Researcher: The target is lactoylglutathione lyase: MSGLTTEEVLACISKRDPDTEQFYLQQTMLRVKDPKKSLVFYSNVLGMRLLHKLDFPAMKFSVYFMGFEKDEDIPNNDEERLAWCFSRKGTLELTHNWGTESDETNYHNGNSEPRGFGHIGIAVPDLEASCERFEKMGVPFKKKPTDGVMKTIAFILDPDGYWIEIFNPKKIL

The starting minibinder is: SEEEVQRIVNELFKKAYEFIEKLADNNPAARAALRYLYKGYLHGLSEPMTLEQAEEFIKELFAKYNLDLEEFKKYVS

Backbone model:
Amino acid sequence: MSGLTTEEVLACISKRDPDTEQFYLQQTMLRVKDPKKSLVFYSNVLGMRLLHKLDFPAMKFSVYFMGFEKDEDIPNNDEERLAWCFSRKGTLELTHNWGTESDETNYHNGNSEPRGFGHIGIAVPDLEASCERFEKMGVPFKKKPTDGVMKTIAFILDPDGYWIEIFNPKKIL
Amino acid sequence: SEEEVQRIVNELFKKAYEFIEKLADNNPAARAALRYLYKGYLHGLSEPMTLEQAEEFIKELFAKYNLDLEEFKKYVS
């Protein structure tokens, strides 16, 4: 039993249907236990901006769209901002079911049985400098660059224990 | 039954979508309302809501975007 050959992989990849030409990956959603902790982490540690917040009181949940947009590009008008937010690529949607911050909720991160979603990746310009900064801030690591043979990546943990791969795309082999 | 409740909830969302969609061409608030309705619906697929929650959500949606709830009630009656 082995992985697919290159030929088998290419046979799986059809010619791109023109109908998909304007598709984009808009969001990855993570459930969060405590949005105060998550918002601080993604904004302060990783530099993401709050693109938009939506509250759903009847269903007792909120969503927070985070991303690497410039503050000056965020529209002031709420209806325009909502449409603009959904046009951003590669956003992170943090979903908070109200009350989980104070109860026994503990979301599974996919990296133990039953395995599933693994992690998101954040590209940085200088891995060593970034990791030094993360350590000084008290950010927990799943794997530091110095913890093994693969010195070109790190894994940090967000407040819910979700894995975040940190890497410099110009230095990956 | 839980299945019957979800069928009723889904029908309510469908009716709300149909009603608001007819307004969307000339109403930016209606377009925003469709996006809000959509997020509520998607959340309900993994986090099922009660009928009471769904009815309250529809009321909140219409109030948030200044849509005519009484006309909607006529539409679904």
């Amino acid at each position: 039993m082995s992985g697919l050959t290159t030929e088998e992989v290419l046979a799986c990849i059809s010619k791109r249907d023109p109908d998909t030409e304007q598709f984009y990956l808009q969001q990855t959603m993570l459930r969060v236990k405590d949005p105060k902790k998550s918002l601080v982490f993604y904004s302060n540690v990783l530099g993401m901006r709050l693109l938009h917040k939506l509250d759903f009181p009847a269903m007792k949940f909120s969503v927070y769209f985070m991303g690497f947009e410039k503050d000056e590009d965020i529209p002031n008008n709420d209806e325009e901002r909502l449409a603009w937010c959904f046009s951003r690529k590669g956003t992170l949607e943090l979903t908070h079911n109200w009350g989980t911050e104070s109860d026994e909720t503990n979301y599974h991160n996919g990296n133990s049985e039953p395995r599933g979603f693994g992690h998101i990746g954040i590209a940085v310009p200088d891995l060593e400098a970034s990791c030094e900064r993360f350590e000084k801030m008290g950010v927990p690591f799943k794997k530091k660059p110095t913890d093994g043979v693969m010195k070109t990546i790190a894994f940090i943990l967000d407040p819910d224990g979700y894995w975040i791969e940190i890497f410099n795309p110009k230095k990956i082999l | 039954s839980e299945e019957e409740v979800q069928r009723i909830v889904n029908e309510l969302f469908k009716k709300a979508y149909e009603f608001i969609e007819k307004l969307a061409d000339n109403n930016p608030a209606a377009r925003a309302a469709l996006r809000y309705l959509y997020k509520g619906y998607l959340h309900g697929l993994s986090e099922p809501m009660t009928l009471e929650q769904a009815e309250e959500f529809i009321k909140e949606l219409f109030a948030k975007y200044n849509l005519d709830l009484e006309e909607f009630k006529k539409y679904v009656s």

Where do they meet?

Modeller: Every structure and outcome here is a model's prediction, plausible but untested by experiment. Binder helices 2 and 3 and their connecting loop cover a hydrophobic patch formed by target Phe56, Met59, Phe61, Leu82 and Phe86. Around it lie polar target residues, including Arg31, Asp78, Glu93 and Asn97.

Researcher: In the binder, Pro28 grazes target Glu79, Tyr36 rests against target Asp55 and Phe56 and hydrogen-bonds to the former's backbone, and Ser46 hydrogen-bonds to target Arg31. What do p.Pro28Phe, p.Tyr36Gly and p.Ser46Gln do?

Modeller: This variant ranks far lower than the start, with no reliable placement on the target. Glycine removes the ring and may loosen the helix, though any of these substitutions could contribute.

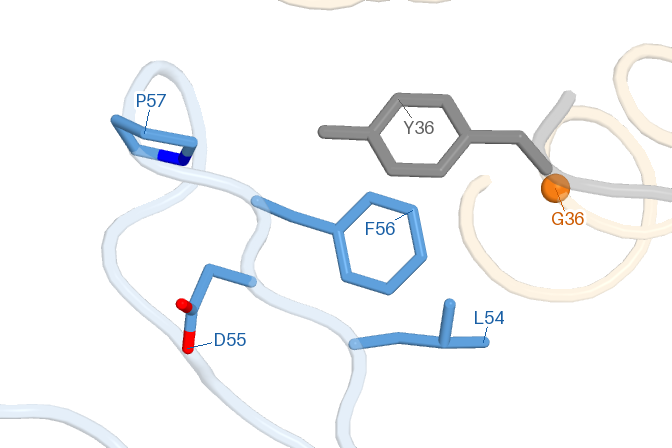
Binder p.Tyr36Gly beside target Asp55 and Phe56, with the old side chain gray, the new residue orange and target residues blue. The close-ups each come from a single predicted structure, whose polar contacts are dashed; the discussion ignores those that don't recur across predictions.

Researcher: How about p.Tyr36Glu, p.Lys39Ala and p.Phe57Arg? All three original residues touch target Phe56. Binder Lys39 also meets target Phe86, Gln27 and, through a salt bridge, Glu93, while binder Phe57 meets target Met59.

Modeller: It ranks far lower, and its docking is uncertain. Replacing two rings with charges probably suits the hydrophobic patch poorly.

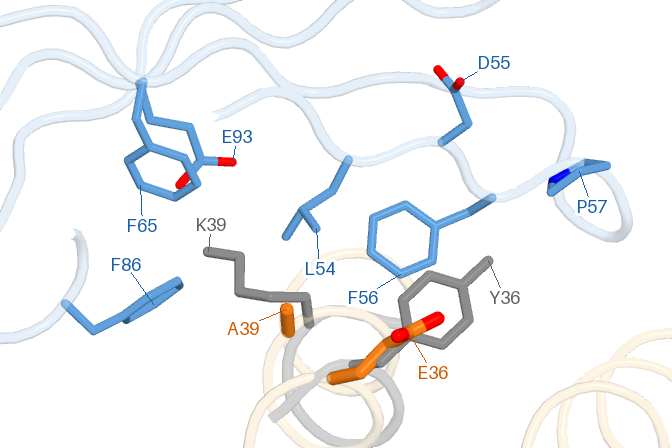
Binder p.Lys39Ala and p.Tyr36Glu near target Asp55, Phe56, Phe86 and Glu93.

Researcher: And p.Tyr38Lys, at a helix 2 position without lasting target contact?

Modeller: It ranks higher and becomes the running best. Lysine makes no lasting contact either, so the interface doesn't explain the gain.

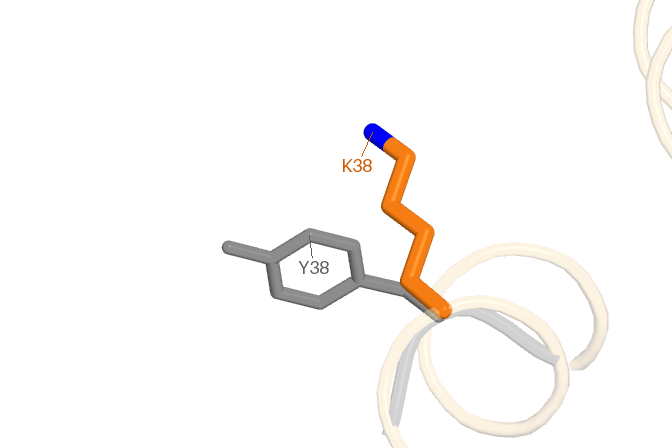
Binder p.Tyr38Lys, with no target residue near enough to draw.

Researcher: What about p.His43Lys, p.Glu47Lys and p.Glu60Gln? Binder His43 touches target Met59 and Phe61, loop residue Glu47 pairs with target Arg31, and both hydrogen-bond to target Asn97. Binder Glu60 lies against target Pro57 and Ala58, bonding to the latter's backbone.

Modeller: The variant ranks lower. Binder Lys43 and Gln60 preserve their contacts, but Lys47 disengages and Ser46 loses its hydrogen bond. A positive charge facing target Arg31 is the likely problem.

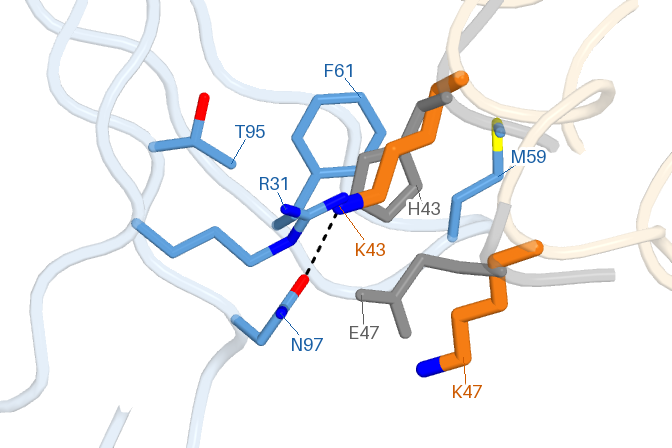
Binder p.His43Lys and p.Glu47Lys near target Arg31, Met59, Phe61 and Asn97.

Researcher: Binder Gly40 skims target Phe56, Met59 and Phe61, while binder Met49 and Glu56 touch target Met59 and Ala58, respectively. What follows from p.Gly40Leu, p.Met49Trp and p.Glu56Val?

Modeller: A far lower rank, without a dependable complex. The larger residues at 40 and 49 may crowd target Met59.

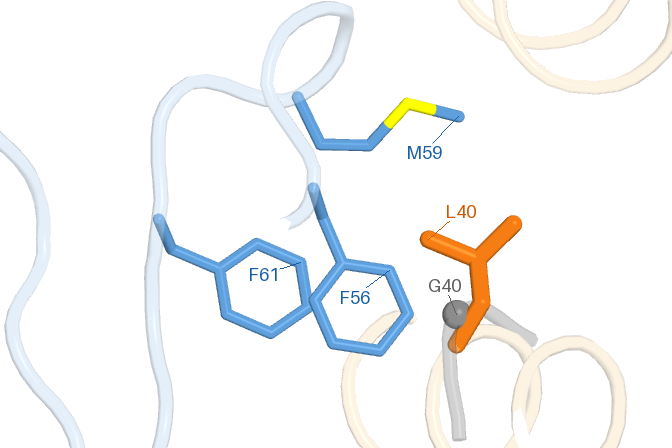
Binder p.Gly40Leu facing target Phe56, Met59 and Phe61.

Researcher: What does p.Pro28Leu do, where proline grazes target Glu79?

Modeller: It ranks about level and isn't kept. Leucine makes the same glancing contact, apparently adding little.

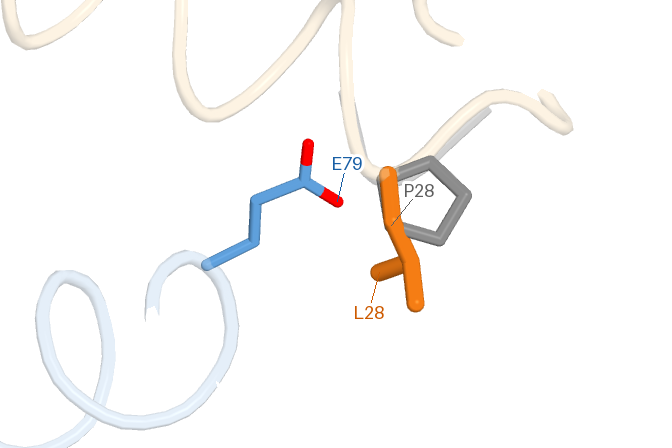
Binder p.Pro28Leu beside target Glu79.

Researcher: Consider p.Arg35Tyr, p.Tyr36Arg and p.Gly40Ala on helix 2. Binder Arg35 lies across target Leu82, Ala83 and Phe86; position 36 meets target Asp55 and Phe56, and position 40 only skims the patch.

Modeller: This ranks higher, and all three carry forward. Binder Tyr35 keeps the same neighbours, Ala40 settles against target Phe56 and Met59, and binder Arg36 touches target Phe56 while forming a salt bridge with Asp78. Binder Tyr65 gains a hydrogen bond to that aspartate, although binder Glu60 loses its packing. Better hydrophobic fit at 35 and 40 is plausible, but neither is isolated.

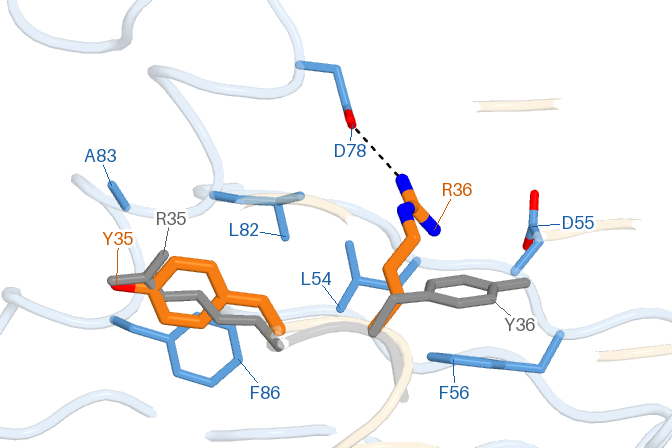
Binder p.Tyr36Arg and p.Arg35Tyr near target Phe56, Asp78, Leu82 and Phe86.

Researcher: Binder Ser46 hydrogen-bonds to target Arg31. What happens with p.Ser46Ala?

Modeller: The rank is essentially unchanged, and serine stays. Alanine only brushes the arginine, suggesting that this bond is dispensable.

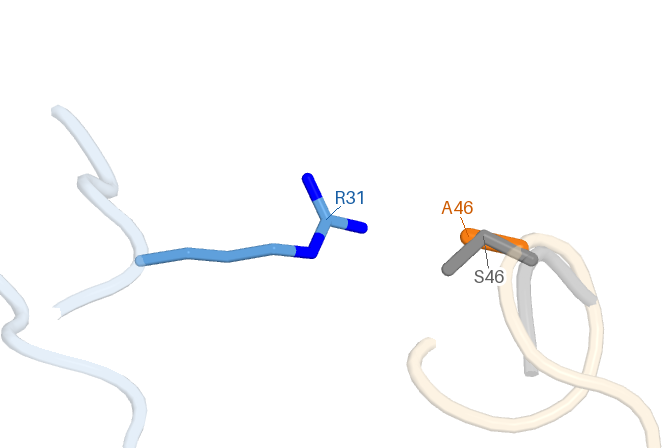
Binder p.Ser46Ala beside target Arg31.

Researcher: What of p.Tyr35Asn, p.Arg36Lys, p.Glu47Met and p.Glu60Leu? Position 35 covers target Leu82, Ala83 and Phe86, positions 36 and 47 pair with target Asp78 and Arg31, and position 60 brushes target Pro57 and Ala58.

Modeller: That variant ranks far lower, and no trustworthy arrangement emerges. Losing both the ring at 35 and the charge at 47 could undermine separate parts of the interface.

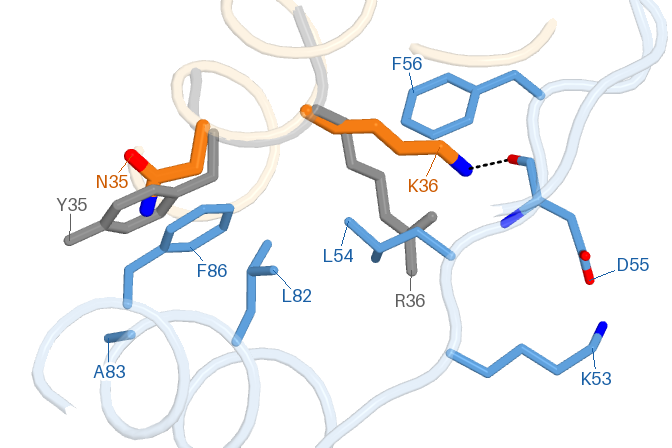
Binder p.Arg36Lys and p.Tyr35Asn near target Phe56, Leu82 and Phe86.

Researcher: On binder helix 3, Lys64 just reaches target Asp78. How does p.Lys64Arg fare?

Modeller: It roughly ties with the running best, so lysine remains. Arginine finds no persistent partner, suggesting a peripheral position, though binder Ala40 loses its packing against target Met59.

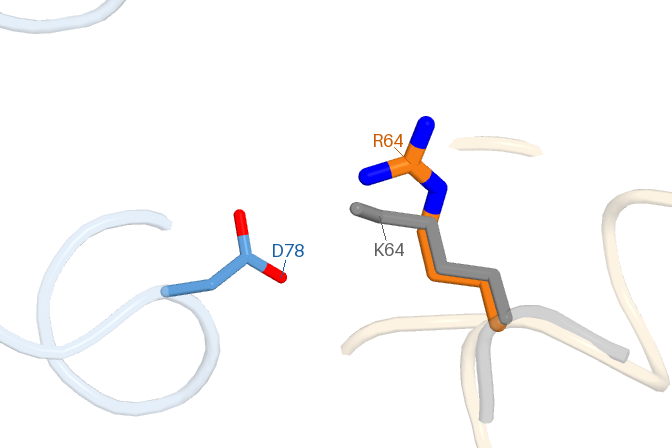
Binder p.Lys64Arg near target Asp78.

Researcher: And p.Arg36Tyr alone, where arginine touches target Phe56 and pairs with Asp78?

Modeller: It ranks higher and is kept. The restored tyrosine now nestles among target Leu54, Phe56 and Leu82. In this background, covering hydrophobic surface appears more valuable than the salt bridge.

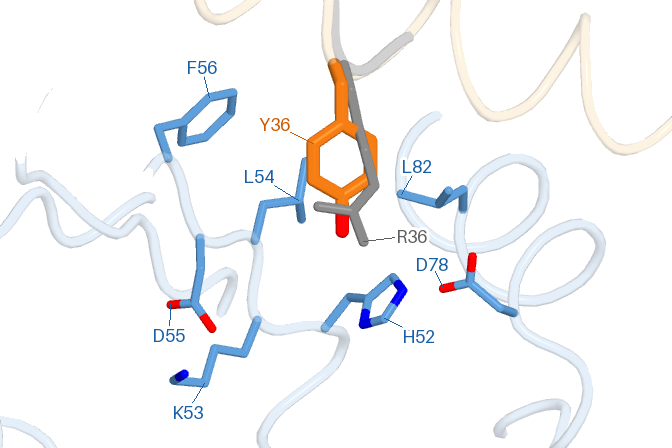
Binder p.Arg36Tyr among target Leu54, Phe56, Asp78 and Leu82.

Researcher: Take p.Tyr36Lys, p.Lys39Leu and p.Glu60Phe. Binder Tyr36 has those hydrophobic neighbours, Lys39 contacts target Gln27, Phe56, Phe86 and Glu93, and binder Glu60 hydrogen-bonds to the backbone of target Ala58.

Modeller: Together they rank far lower. Position 36 retains only target Phe56, position 39 keeps the two phenylalanines, and position 60 disengages. Lost aromatic packing and polar bonds probably share the blame.

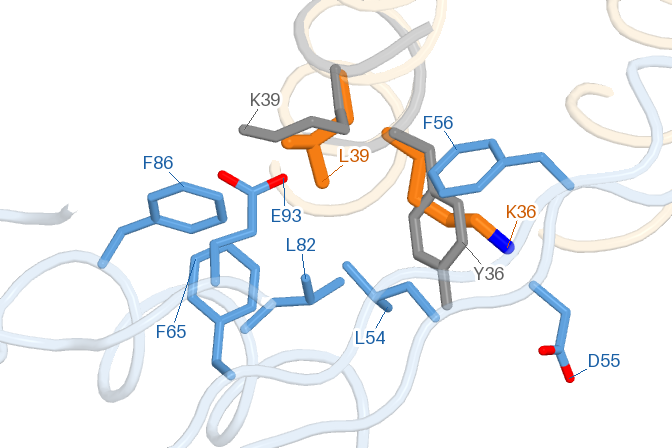
Binder p.Lys39Leu and p.Tyr36Lys near target Leu54, Phe56, Phe86 and Glu93.

Researcher: How do p.Ala24Pro, p.Asn26Gly, p.Tyr35Leu and p.Glu47Tyr compare? The first two positions lack stable target contacts, 35 covers target Leu82, Ala83 and Phe86, and 47 bonds to target Arg31 and Asn97.

Modeller: They rank lower. Binder Leu35 misses target Ala83, and binder Tyr47 keeps both neighbours but forfeits the salt bridge. Those losses may matter, as may proline in helix 1.

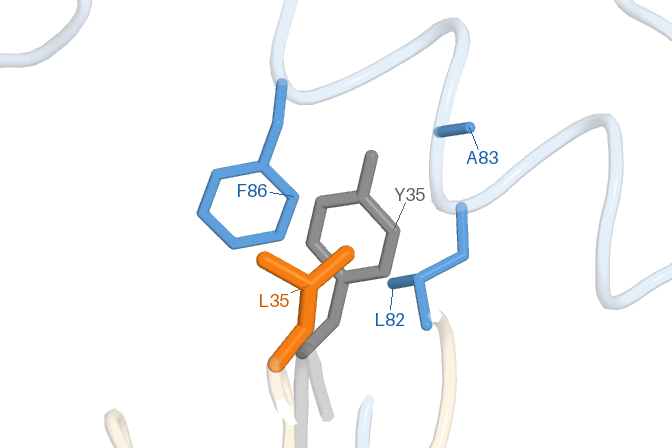
Binder p.Tyr35Leu against target Leu82, Ala83 and Phe86.

Researcher: Binder Tyr36 sits among target Leu54, Phe56 and Leu82. On binder helix 3, Gln53 skims target Ala58 and Met59, and binder Glu56 touches that alanine. What about p.Tyr36Arg, p.Gln53Asp and p.Glu56Lys?

Modeller: The rank is lower. Binder Arg36 trades the packing for a salt bridge to target Asp78, positions 53 and 56 stay near target Ala58, and binder Glu60 loses its hydrogen bond. This fits a preference for tyrosine at 36.

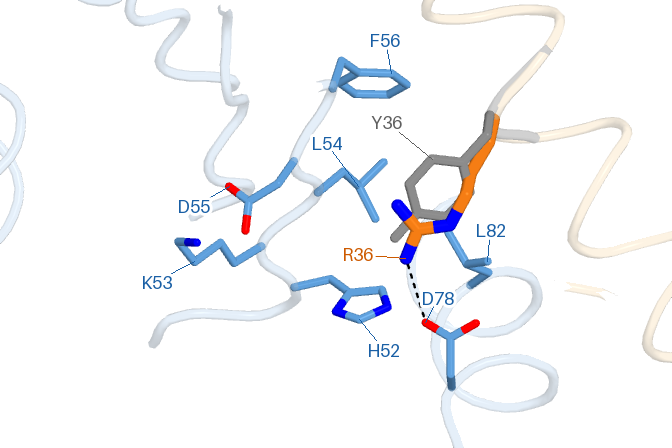
Binder p.Tyr36Arg near target Leu54, Phe56, Asp78 and Leu82.

Researcher: What comes of p.Lys39Ile, p.Met49Ile, p.Glu56Ala and p.Glu71Ala? Position 39 bonds to target Gln27 and Glu93 alongside Phe56 and Phe86. Positions 49 and 56 touch target Met59 and Ala58, respectively, while 71, on helix 4, has no regular partner.

Modeller: This variant ranks higher and becomes the running best. Binder Ile39 gives up the polar bonds and fits against target Phe56, Phe61, Val63 and Phe86. Binder Ile49 keeps its contact, Ala56 retains a faint one, and Ala71 has none. Broader hydrophobic packing at 39 may explain the gain, but the substitutions aren't separated.

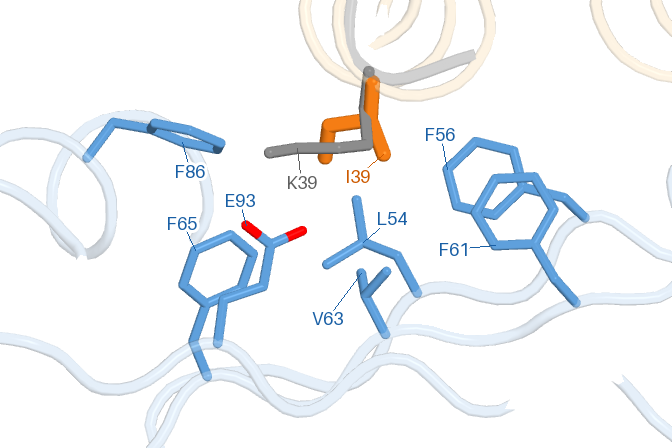
Binder p.Lys39Ile among target Phe56, Phe61, Val63 and Phe86.

Researcher: On binder helix 3, Phe57 leans against target Phe56 and Met59. What does p.Phe57Asp do?

Modeller: It ranks lower. Aspartate retains only the methionine contact, probably because a short, charged side chain replaces an aromatic surface poorly.

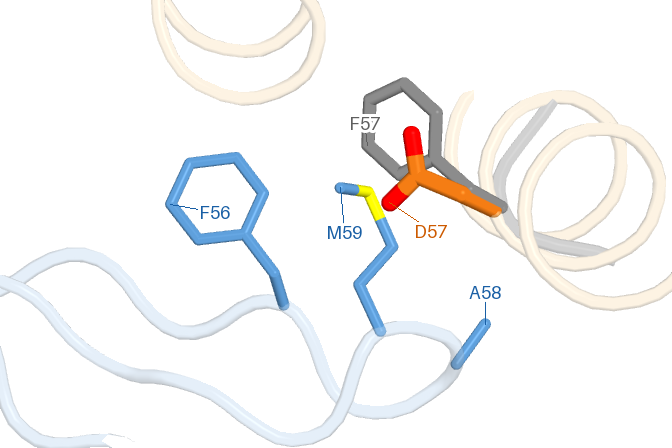
Binder p.Phe57Asp near target Phe56, Ala58 and Met59.

Researcher: And p.Ala32Ser, p.Tyr36Asn, p.Lys38Pro and p.Glu60Thr? Position 32 touches target Glu79, 36 covers target Leu54, Phe56 and Leu82, 38 grazes target Phe86, and 60 bonds to target Ala58.

Modeller: The combination ranks far lower. Binder Ser32 and Asn36 make only faint contacts, Pro38 and Thr60 make no lasting ones, and Tyr65 loses its hydrogen bond. Removing the ring while putting proline inside helix 2 likely disrupts the fit.

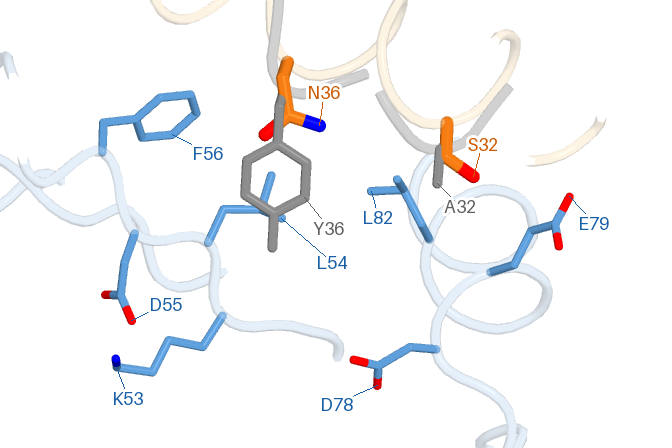
Binder p.Tyr36Asn and p.Ala32Ser near target Leu54, Phe56, Glu79 and Leu82.

Researcher: Which design is best overall?

Modeller: The one carrying p.Arg35Tyr, p.Tyr38Lys, p.Lys39Ile, p.Gly40Ala, p.Met49Ile, p.Glu56Ala and p.Glu71Ala. It ranks far higher than the start, with a confidently predicted interface: SEEEVQRIVNELFKKAYEFIEKLADNNPAARAALYYLKIAYLHGLSEPITLEQAEAFIKELFAKYNLDLEAFKKYVS

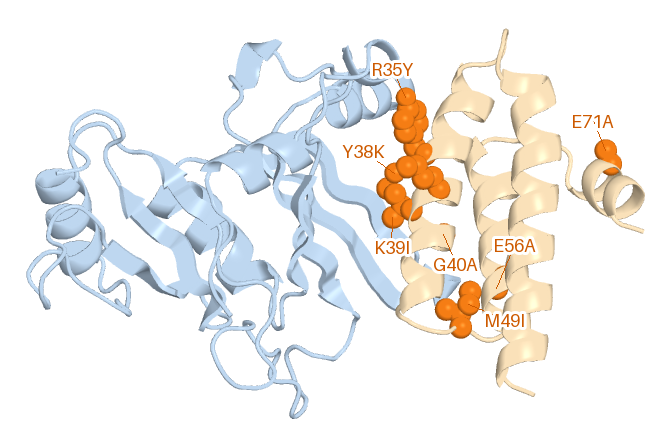
The final complex, with the target pale blue, the binder pale orange and side chains that differ from the start as orange spheres.

Researcher: What does this target want from a binder?

Modeller: The predictions favor a hydrophobic face over target Phe56 and its neighbours. Single substitutions support aromatic residues at binder positions 36 and 57. Binder Tyr35, Ile39, a small Ala40 and Ile49 complete that face, though their support comes from combined changes. Away from it, lysine is favored over tyrosine at 38.

At the rim, the favored design keeps binder His43 bonded to target Asn97, binder Glu47 paired with target Arg31, and binder Glu60 and Tyr65 bonded to target Ala58 and Asp78, respectively. The predictions argue against small or charged replacements for the interface rings and, less directly, against bulk at 40, positive charge at 47 and proline in the middle of helix 2.